An antibody Fv against a protein adenylyltransferase

The binder covered a mostly helical surface of a protein adenylyltransferase, where leucines and valines lay among lysines, arginines and glutamates. Nothing here was measured: structures and outcomes alike came from computational prediction.

Target: MSKEEIFEKIARLLKNRGVRKVAVFGSYVRGEEKPESDIDIIVEFSERKSLLELVKIERELSEVLGIKVDLLTEKSISPYLIDTIKREMKVIYG

Starting design: VH: QVQLVQSGAEVKKPGASVKVSCKASGYTFDYALYNWMRQAPGQGLEWMGWIFRYDGKTTYADKFQGRVTFTLDTSISTAYMELSRLRSDDTAVYYCARKDSGGVPAFAYWGQGTLVTVSS VL: DVVMTQSPLSLPVTLGQPASISCRSSQSLVYKYGVSFLHWYLQKPGQSPQLLIYLASFRASGVPDRFSGSGSGTDFTLKISRVEAEDVGVYYCMQGLESPYTFGQGTKLEIK

Structure prediction before any mutation:
């Protein structure tokens, strides 16, 4: 599965979960990913999600992709990193 | 809301194959995971694997790898499980179960079961 | 494979009395934020399994509130506060964290 196909699959799977915006960042965007690398995803939901709901979504993405997914909201990201992430991220939905 | 209806009971000889169908009625969900379990007479449940409706990706439990194949016919909302090189210890009730992505992360919908008997 | 161990395997109960079933996993079922991927099913006589409890403690749709689940990590409990005749059947715990998903041996609940 190509990187483009992976990103498209992520976007489609999240679209029906009430997302407003989805972006990828980290090694998959920088072209530094290894076979064991996580896919780092930042999401913005139309409505607030509980931690339980975020766990369910993240686990399901990892399962159906066969790749470990790290699903984050902007609020969950360190203030020291958010500006860097926003500069490098690739919006895949929204 | 969702009902899963499986094909009828089958009697097979050792070495044959069996194909069990699981037809979904109710709403079609593109991101459903169709799981297969089996239960030998008087025994517990054993997970065999799943197929993802979205792209047909399969995961098989190692015990069944190489003997089991999951397929879909999305035009008739039907999942299939085929088990080959049958032996007597494959005698069991085979269940399909559906887990919807974004829903409850467990098997919320089950078929009625299909008895497969393998005897010489 | 994660081994799931239930006790007791046979549970005779008087109508109206509480019942408790234990499930232990050979490794932790905790994912992020303390969430354990442990589920409970009931298989009534002659029927398919039906989901009772998911993620250790959440009741599935239509399940009476006399059923409750608790526990985390490796030790889990299903409780029925007052057993009714329709509760007869075999109860299974299942872990949904590590492939292959695995079930406990089952606990047969009977009215004595």
């Amino acid at each position: 599965m190509s990187k483009e196909e992976i990103f498209e699959k992520i976007a489609r799977l999240l679209k029906n979960r009430g997302v407003r915006k989805v972006a990828v960042f980290g090694s998959y965007v920088r072209g530094e990913e290894k076979p064991e690398s996580d896919i780092d995803i930042i999401v913005e939901f139309s409505e607030r999600k509980s931690l339980l709901e975020l766990v369910k979504i993240e686990r399901e993405l990892s399962e159906v992709l066969g790749i470990k997914v790290d699903l984050l909201t902007e609020k969950s990201i360190s203030p020291y990193l958010i500006d860097t992430i926003k500069r490098e991220m690739k919006v895949i939905y929204g | 809301q969702v009902q899963l209806v499986q094909s009828g009971a089958e009697v097979k000889k050792p070495g044959a194959s069996v194909k069990v169908s699981c037809k979904a009625s109710g709403y079609t969900f593109d991101y459903a995971l169709y799981n297969w379990m089996r239960q030998a007479p008087g025994q517990g449940l054993e997970w065999m694997g799943w197929i993802f409706r979205y792209d047909g990706k399969t995961t098989y439990a190692d015990k069944f790898q190489g003997r089991v194949t999951f397929t879909l016919d999305t035009s008739i909302s039907t999942a299939y499980m085929e088990l080959s090189r049958l032996r007597s210890d494959d005698t069991a009730v085979y269940y399909c179960a559906r887990k919807d992505s974004g829903g409850v992360p467990a098997f919320a919908y089950w078929g009625q079961g299909t008895l497969v008997t393998v005897s010489s | 494979d994660v081994v799931m161990t239930q006790s007791p395997l046979s549970l005779p109960v008087t109508l109206g009395q509480p019942a408790s079933i234990s499930c232990r996993s050979s490794q932790s079922l905790v994912y992020k934020y303390g969430v354990s991927f442990l589920h409970w099913y009931l298989q009534k006589p002659g029927q398919s399994p039906q989901l009772l409890i998911y993620l250790a403690s959440f009741r599935a749709s239509g399940v009476p509130d006399r059923f409750s689940g608790s526990g985390s990590g490796t030790d889990f409990t299903l409780k029925i506060s007052r057993v009714e005749a329709e509760d007869v059947g075999v109860y299974y715990c299942m872990q949904g964290l590590e492939s292959p998903y695995t079930f406990g041996q089952g606990t047969k609940l009977e009215i004595k």

Numbering runs sequentially along each chain rather than by an antibody scheme. Binder residues are marked heavy-chain or light-chain, and all others belong to the target. Each variant was made from, and compared with, the best design so far.

1. Heavy-chain K99N + S101D + light-chain L97A replaced, respectively, a lysine paired with E63, a serine grazing R17 and E60, and a leucine whose backbone hydrogen-bonded to R59. Predicted affinity was far lower. The complex could not be modelled reliably, and no single edit could be blamed.

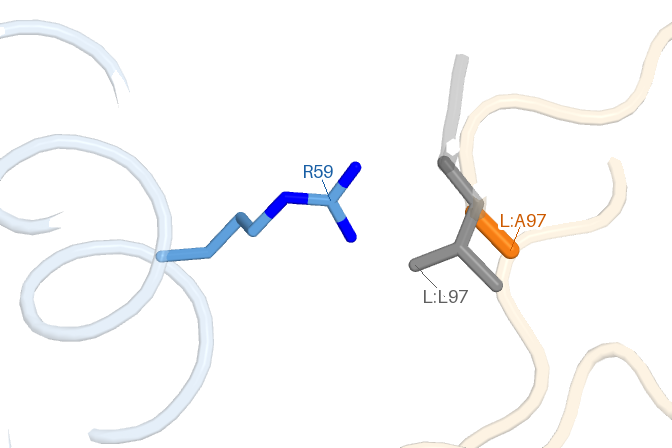
Light-chain L97A beside R59, with the old side chain gray, the new one orange and the target blue. Only one of the repeated predictions is pictured each time, with dashes for its possible hydrogen bonds; the description keeps to bonds found in a majority of the models.

2. Heavy-chain L33Y changed a leucine resting against V64. The variant ranked far lower and had no dependable binding geometry. Tyrosine may have been too bulky for the space.

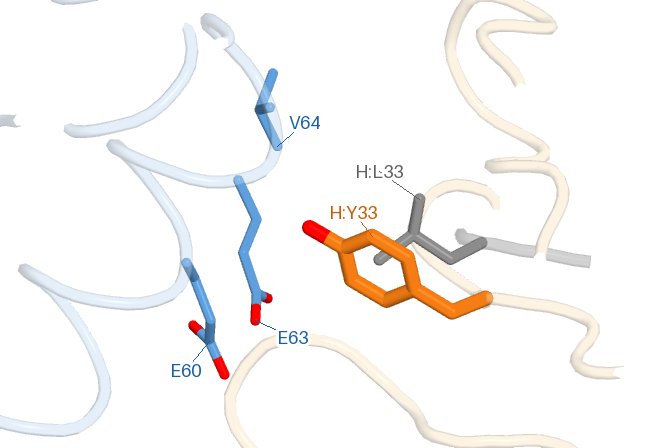
Heavy-chain L33Y with E60, E63 and V64.

3. Heavy-chain Y31I + L33I + S101R altered the tyrosine lying on L13 and N16, the leucine on V64, and the serine near R17 and E60. Together they were expected to hurt. The binder's placement was uncertain, leaving the cause open.

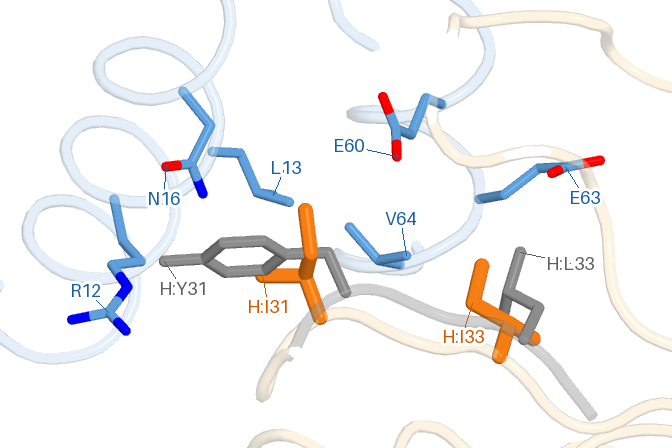
Heavy-chain Y31I + L33I near L13, N16 and V64.

4. Light-chain Y31K removed a tyrosine that touched V55 and hydrogen-bonded to E58. A large predicted loss followed, with no trustworthy model of the complex. A flexible lysine probably substituted poorly for a ring that both packed and positioned a hydroxyl.

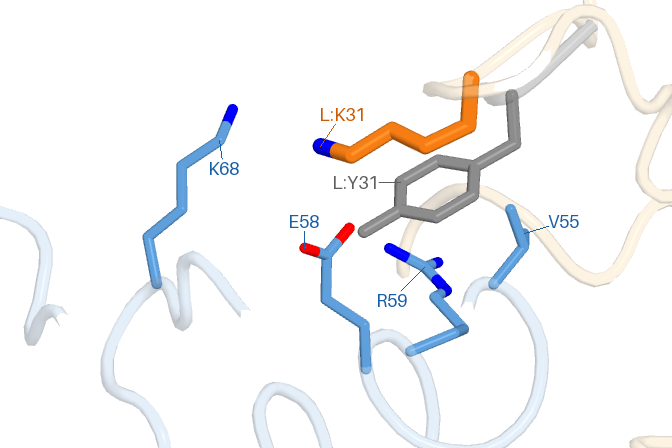
Light-chain Y31K with V55, E58, R59 and K68.

5. Light-chain V35D put an acid where valine met L52 and V55. It ranked far lower. The new contacts were uncertain, but stripping water from a carboxylate between two hydrocarbon side chains would likely be costly.

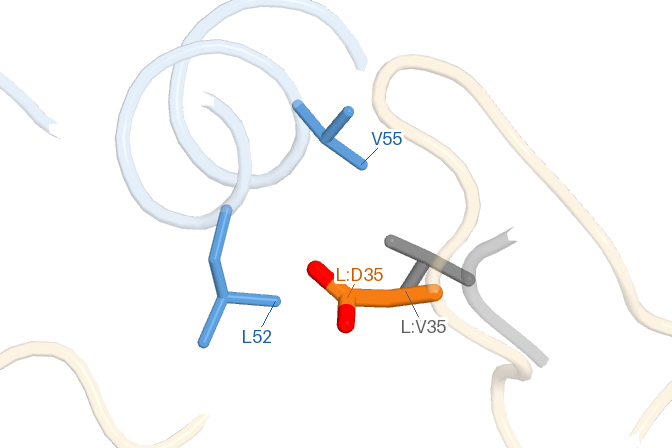
Light-chain V35D, laid onto the earlier design's pose, with L52 and V55.

6. Heavy-chain L33E exchanged the leucine on V64 for glutamate. Predicted affinity was much lower, and no reliable arrangement emerged. Taken with the tyrosine result, this suggested a site suited to a modest, nonpolar side chain.

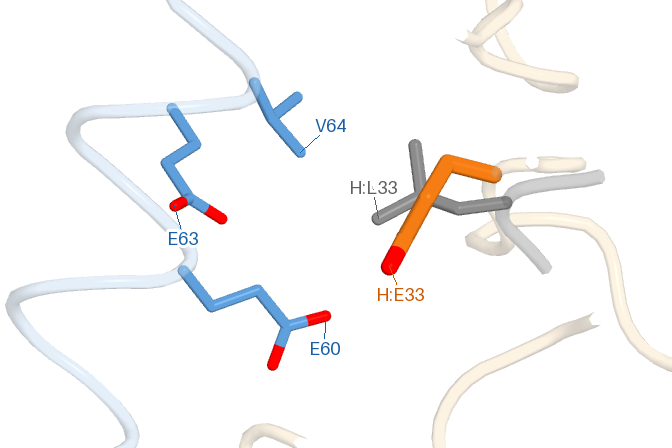
Heavy-chain L33E with E60, E63 and V64.

7. Heavy-chain K99L + G102D + light-chain Y33K changed the lysine paired with E63, a glycine whose backbone bonded to E60, and a tyrosine covering L51 and V55. The predicted loss was large. Repulsion between the new aspartate and E60 was one possibility, though no dependable structure supported it.

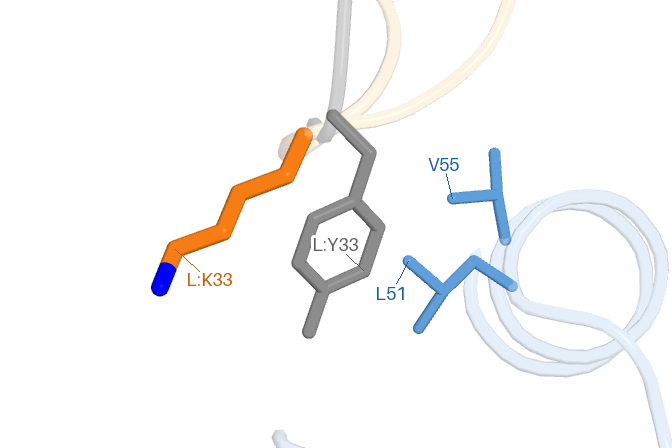
Light-chain Y33K, laid onto the earlier design's pose, with L51 and V55.

8. Heavy-chain G102W + G103A + light-chain V35M enlarged the glycine bonded to E60, its neighbour near K56 and E60, and the valine on L52 and V55. The variant ranked lower and could not be placed with confidence. Crowding was plausible but unproven.

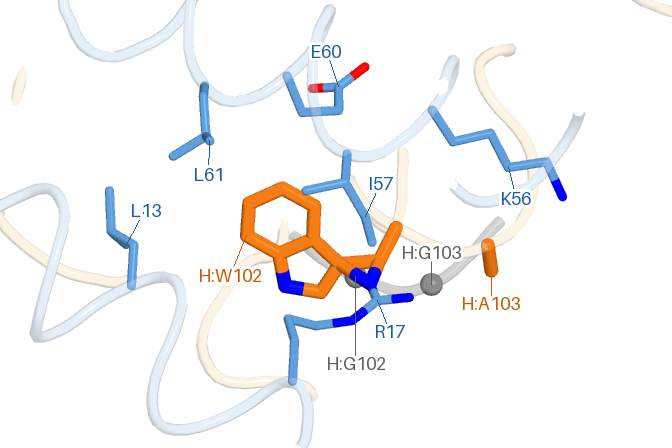
Heavy-chain G102W + G103A near R17, K56 and E60.

9. Light-chain G96S added a small side chain where the backbone hydrogen-bonded to R59. Predicted affinity was higher, and the edit was carried forward. The same bond remained, so contacts did not explain the gain; serine may have steadied the loop.

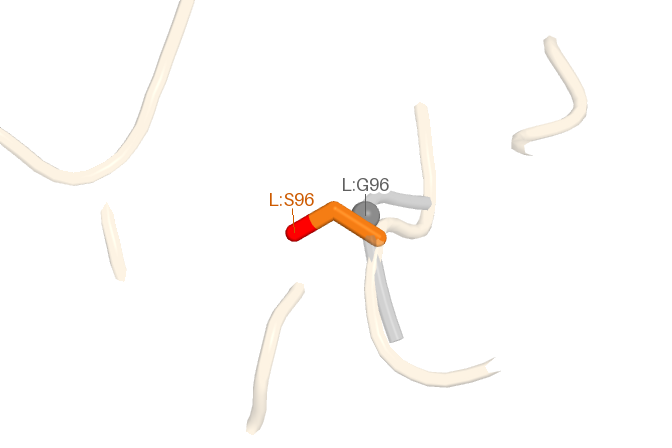
Light-chain G96S, with no target residue close enough to draw.

10. Heavy-chain K99R + S101F replaced the lysine paired with E63 and a serine that now hydrogen-bonded to R17 and E60. The predicted gain was large, and both edits were kept. Arginine preserved the salt bridge, phenylalanine lay against L13, E60, L61 and V64, and light-chain Y31 gained contact with R59. Covering that largely nonpolar patch was a likely benefit, although neither edit was tested alone.

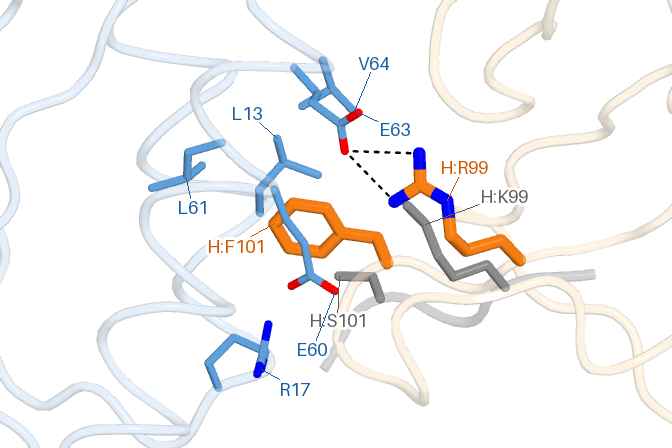
Heavy-chain K99R + S101F with L13, R17, E60, L61, E63 and V64.

11. Heavy-chain Y54D + R99Y changed a tyrosine lying along K9 and R12 and the arginine paired with E63. The ranking hardly moved, and neither edit was kept. Aspartate formed a salt bridge with R12, the new tyrosine packed against and hydrogen-bonded to E60, and heavy-chain Y31 bonded to the R12 backbone. Lost packing may have offset these additions: heavy-chain L33 left V64, and heavy-chain F101 left L13 and L61.

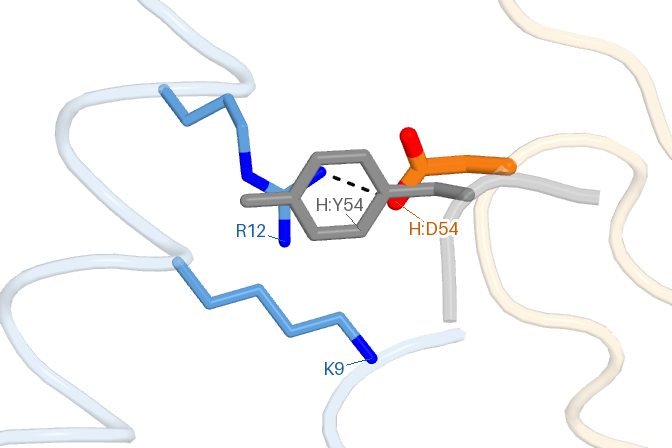
Heavy-chain Y54D with K9 and R12.

12. Heavy-chain Y31F + light-chain F37Y + L55F altered a tyrosine on L13, a phenylalanine on V55 and R59, and a leucine on K56. The variant ranked higher and became the best design so far. Heavy-chain F31 touched L13 and N16, light-chain Y37 retained only R59, and light-chain F55 spanned L52 and K56. The backbone of heavy-chain G102 also gained a bond to K56. Broader packing may have helped, but the credit could not be divided.

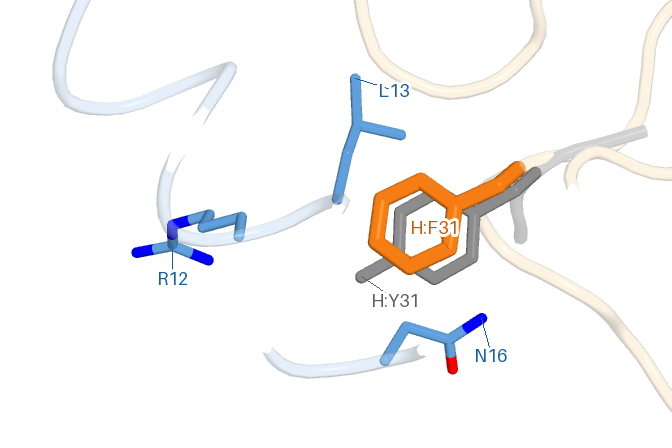
Heavy-chain Y31F with R12, L13 and N16.

13. Heavy-chain Y54N replaced the tyrosine that lay along K9 and R12 and now hydrogen-bonded to R12. The edit was expected to hurt. Asparagine scarcely reached either residue, and heavy-chain F52 lost contact with K9. The ring had probably supplied a useful surface for these long side chains.

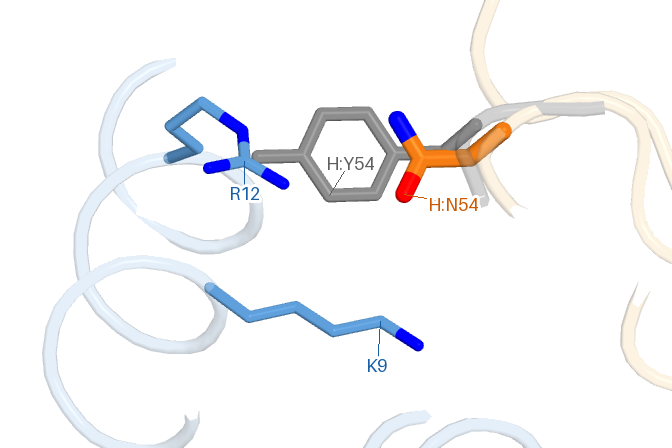
Heavy-chain Y54N with K9 and R12.

14. Light-chain Y31K recurred, with the tyrosine now touching R59 as well as V55 and still bonded to E58. Predicted affinity was lower. Lysine kept only V55 and formed no salt bridge with E58, while heavy-chain F31 lost N16. An opposite charge nearby apparently did not ensure pairing.

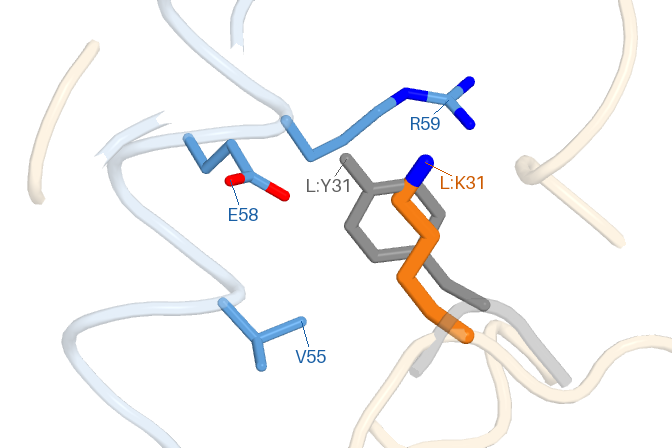
Light-chain Y31K with V55, E58 and R59.

15. Light-chain S96V replaced the serine whose backbone bonded to R59. Predicted affinity was essentially unchanged, and serine stayed. Valine made the same bond, suggesting that the hydroxyl was dispensable.

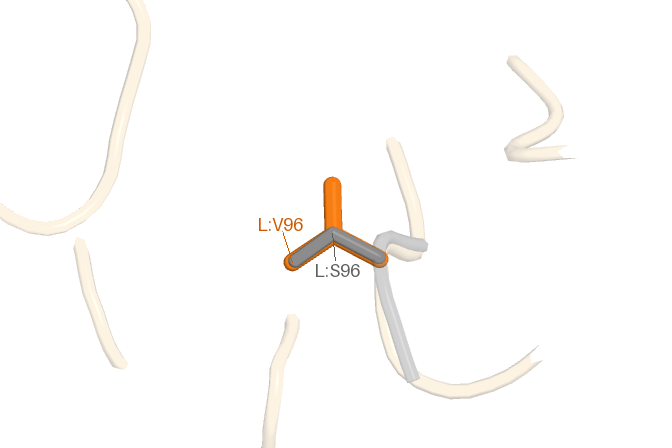
Light-chain S96V, with no target residue near enough to show.

16. Heavy-chain Y54E + light-chain Y101K changed two tyrosines, the first on K9 and R12 and the second hydrogen-bonded to E63. The result was a predicted loss. Glutamate formed salt bridges with K9 and R12, as lysine did with E63, but heavy-chain K57 lost V64 and light-chain Y31 lost R59. The new ion pairs perhaps failed to repay the lost packing and hydration.

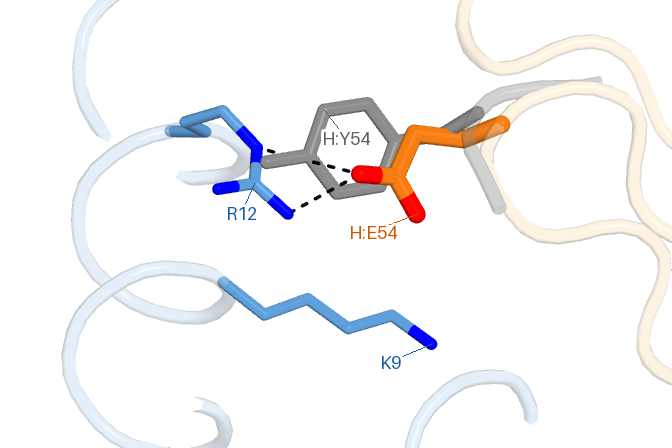
Heavy-chain Y54E with K9 and R12.

17. Heavy-chain G102L + light-chain Y33G replaced a glycine with backbone bonds to R17, K56 and E60, and the tyrosine on L51 and V55. The variant ranked about level and was not adopted. Leucine packed against R17, I57 and E60, keeping only the bond to E60, while the new glycine merely grazed L52. Other contacts came and went, so gains and losses may have cancelled.

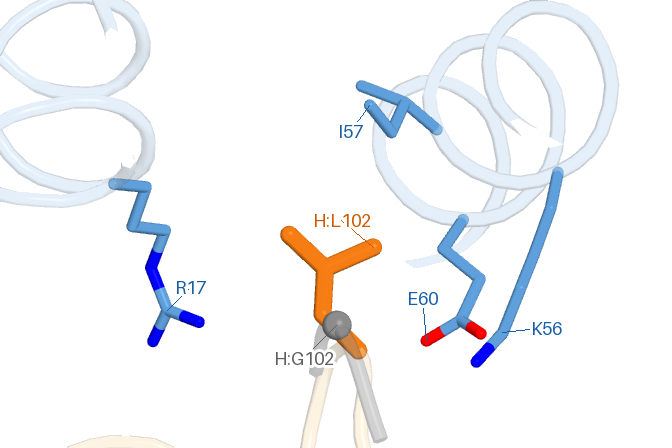
Heavy-chain G102L with R17, K56, I57 and E60.

18. Light-chain Y33M + Y101H exchanged the tyrosine on L51 and V55 and the one bonded to E63. Little change in affinity was predicted, and both tyrosines stayed. Methionine kept V55, histidine hardly reached E63, and heavy-chain F29 gained contact with N16. Neither tyrosine seemed indispensable.

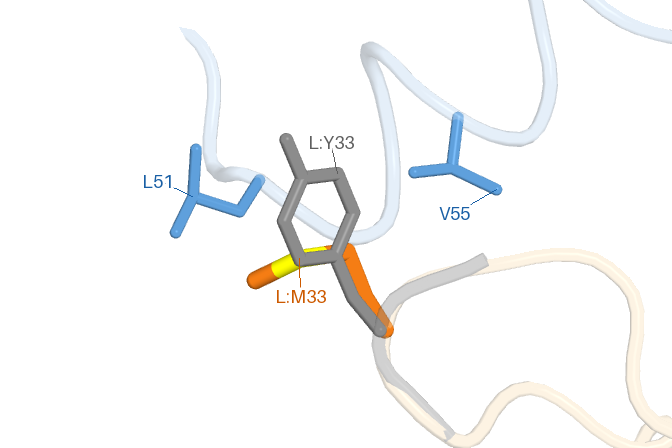
Light-chain Y33M with L51 and V55.

The best design overall was variant 12, carrying heavy-chain Y31F + K99R + S101F and light-chain F37Y + L55F + G96S. Its predicted affinity was far higher than that of the starting design, and its interface was modelled with confidence.

Final design: VH: QVQLVQSGAEVKKPGASVKVSCKASGYTFDFALYNWMRQAPGQGLEWMGWIFRYDGKTTYADKFQGRVTFTLDTSISTAYMELSRLRSDDTAVYYCARRDFGGVPAFAYWGQGTLVTVSS VL: DVVMTQSPLSLPVTLGQPASISCRSSQSLVYKYGVSYLHWYLQKPGQSPQLLIYFASFRASGVPDRFSGSGSGTDFTLKISRVEAEDVGVYYCMQSLESPYTFGQGTKLEIK

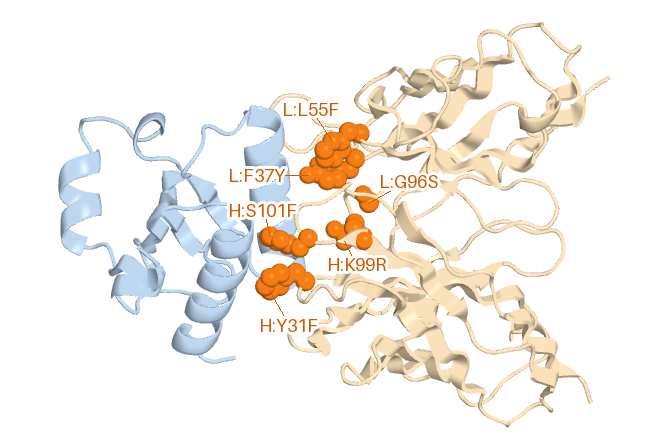
The final complex, with the target pale blue, the binder pale orange and side chains that differ from the start as orange spheres.

The predictions favored aromatic and aliphatic cover over two nonpolar patches. Around L13, L61 and V64, this came from phenylalanines at heavy-chain 31, 52 and 101 and leucine at heavy-chain 33. Around L52 and V55, it came from light-chain V35, F55 and F58. Tyrosine was preferred at heavy-chain 54, against K9 and R12, and at light-chain 31, against V55, E58 and R59, where it combined packing with a hydrogen bond.

The favored design also paired heavy-chain D55 with K9, heavy-chain R99 with E63 and light-chain K32 with E58, although no variant isolated the worth of these salt bridges. Heavy-chain 102 and 103 and light-chain 96 and 97 supplied backbone hydrogen bonds, with serine and valine serving about equally at light-chain 96. The predictions disfavored acids at heavy-chain 33 and light-chain 35, tyrosine at heavy-chain 33, asparagine at heavy-chain 54 and lysine at light-chain 31. Variants that traded rings for additional salt bridges brought no predicted gain.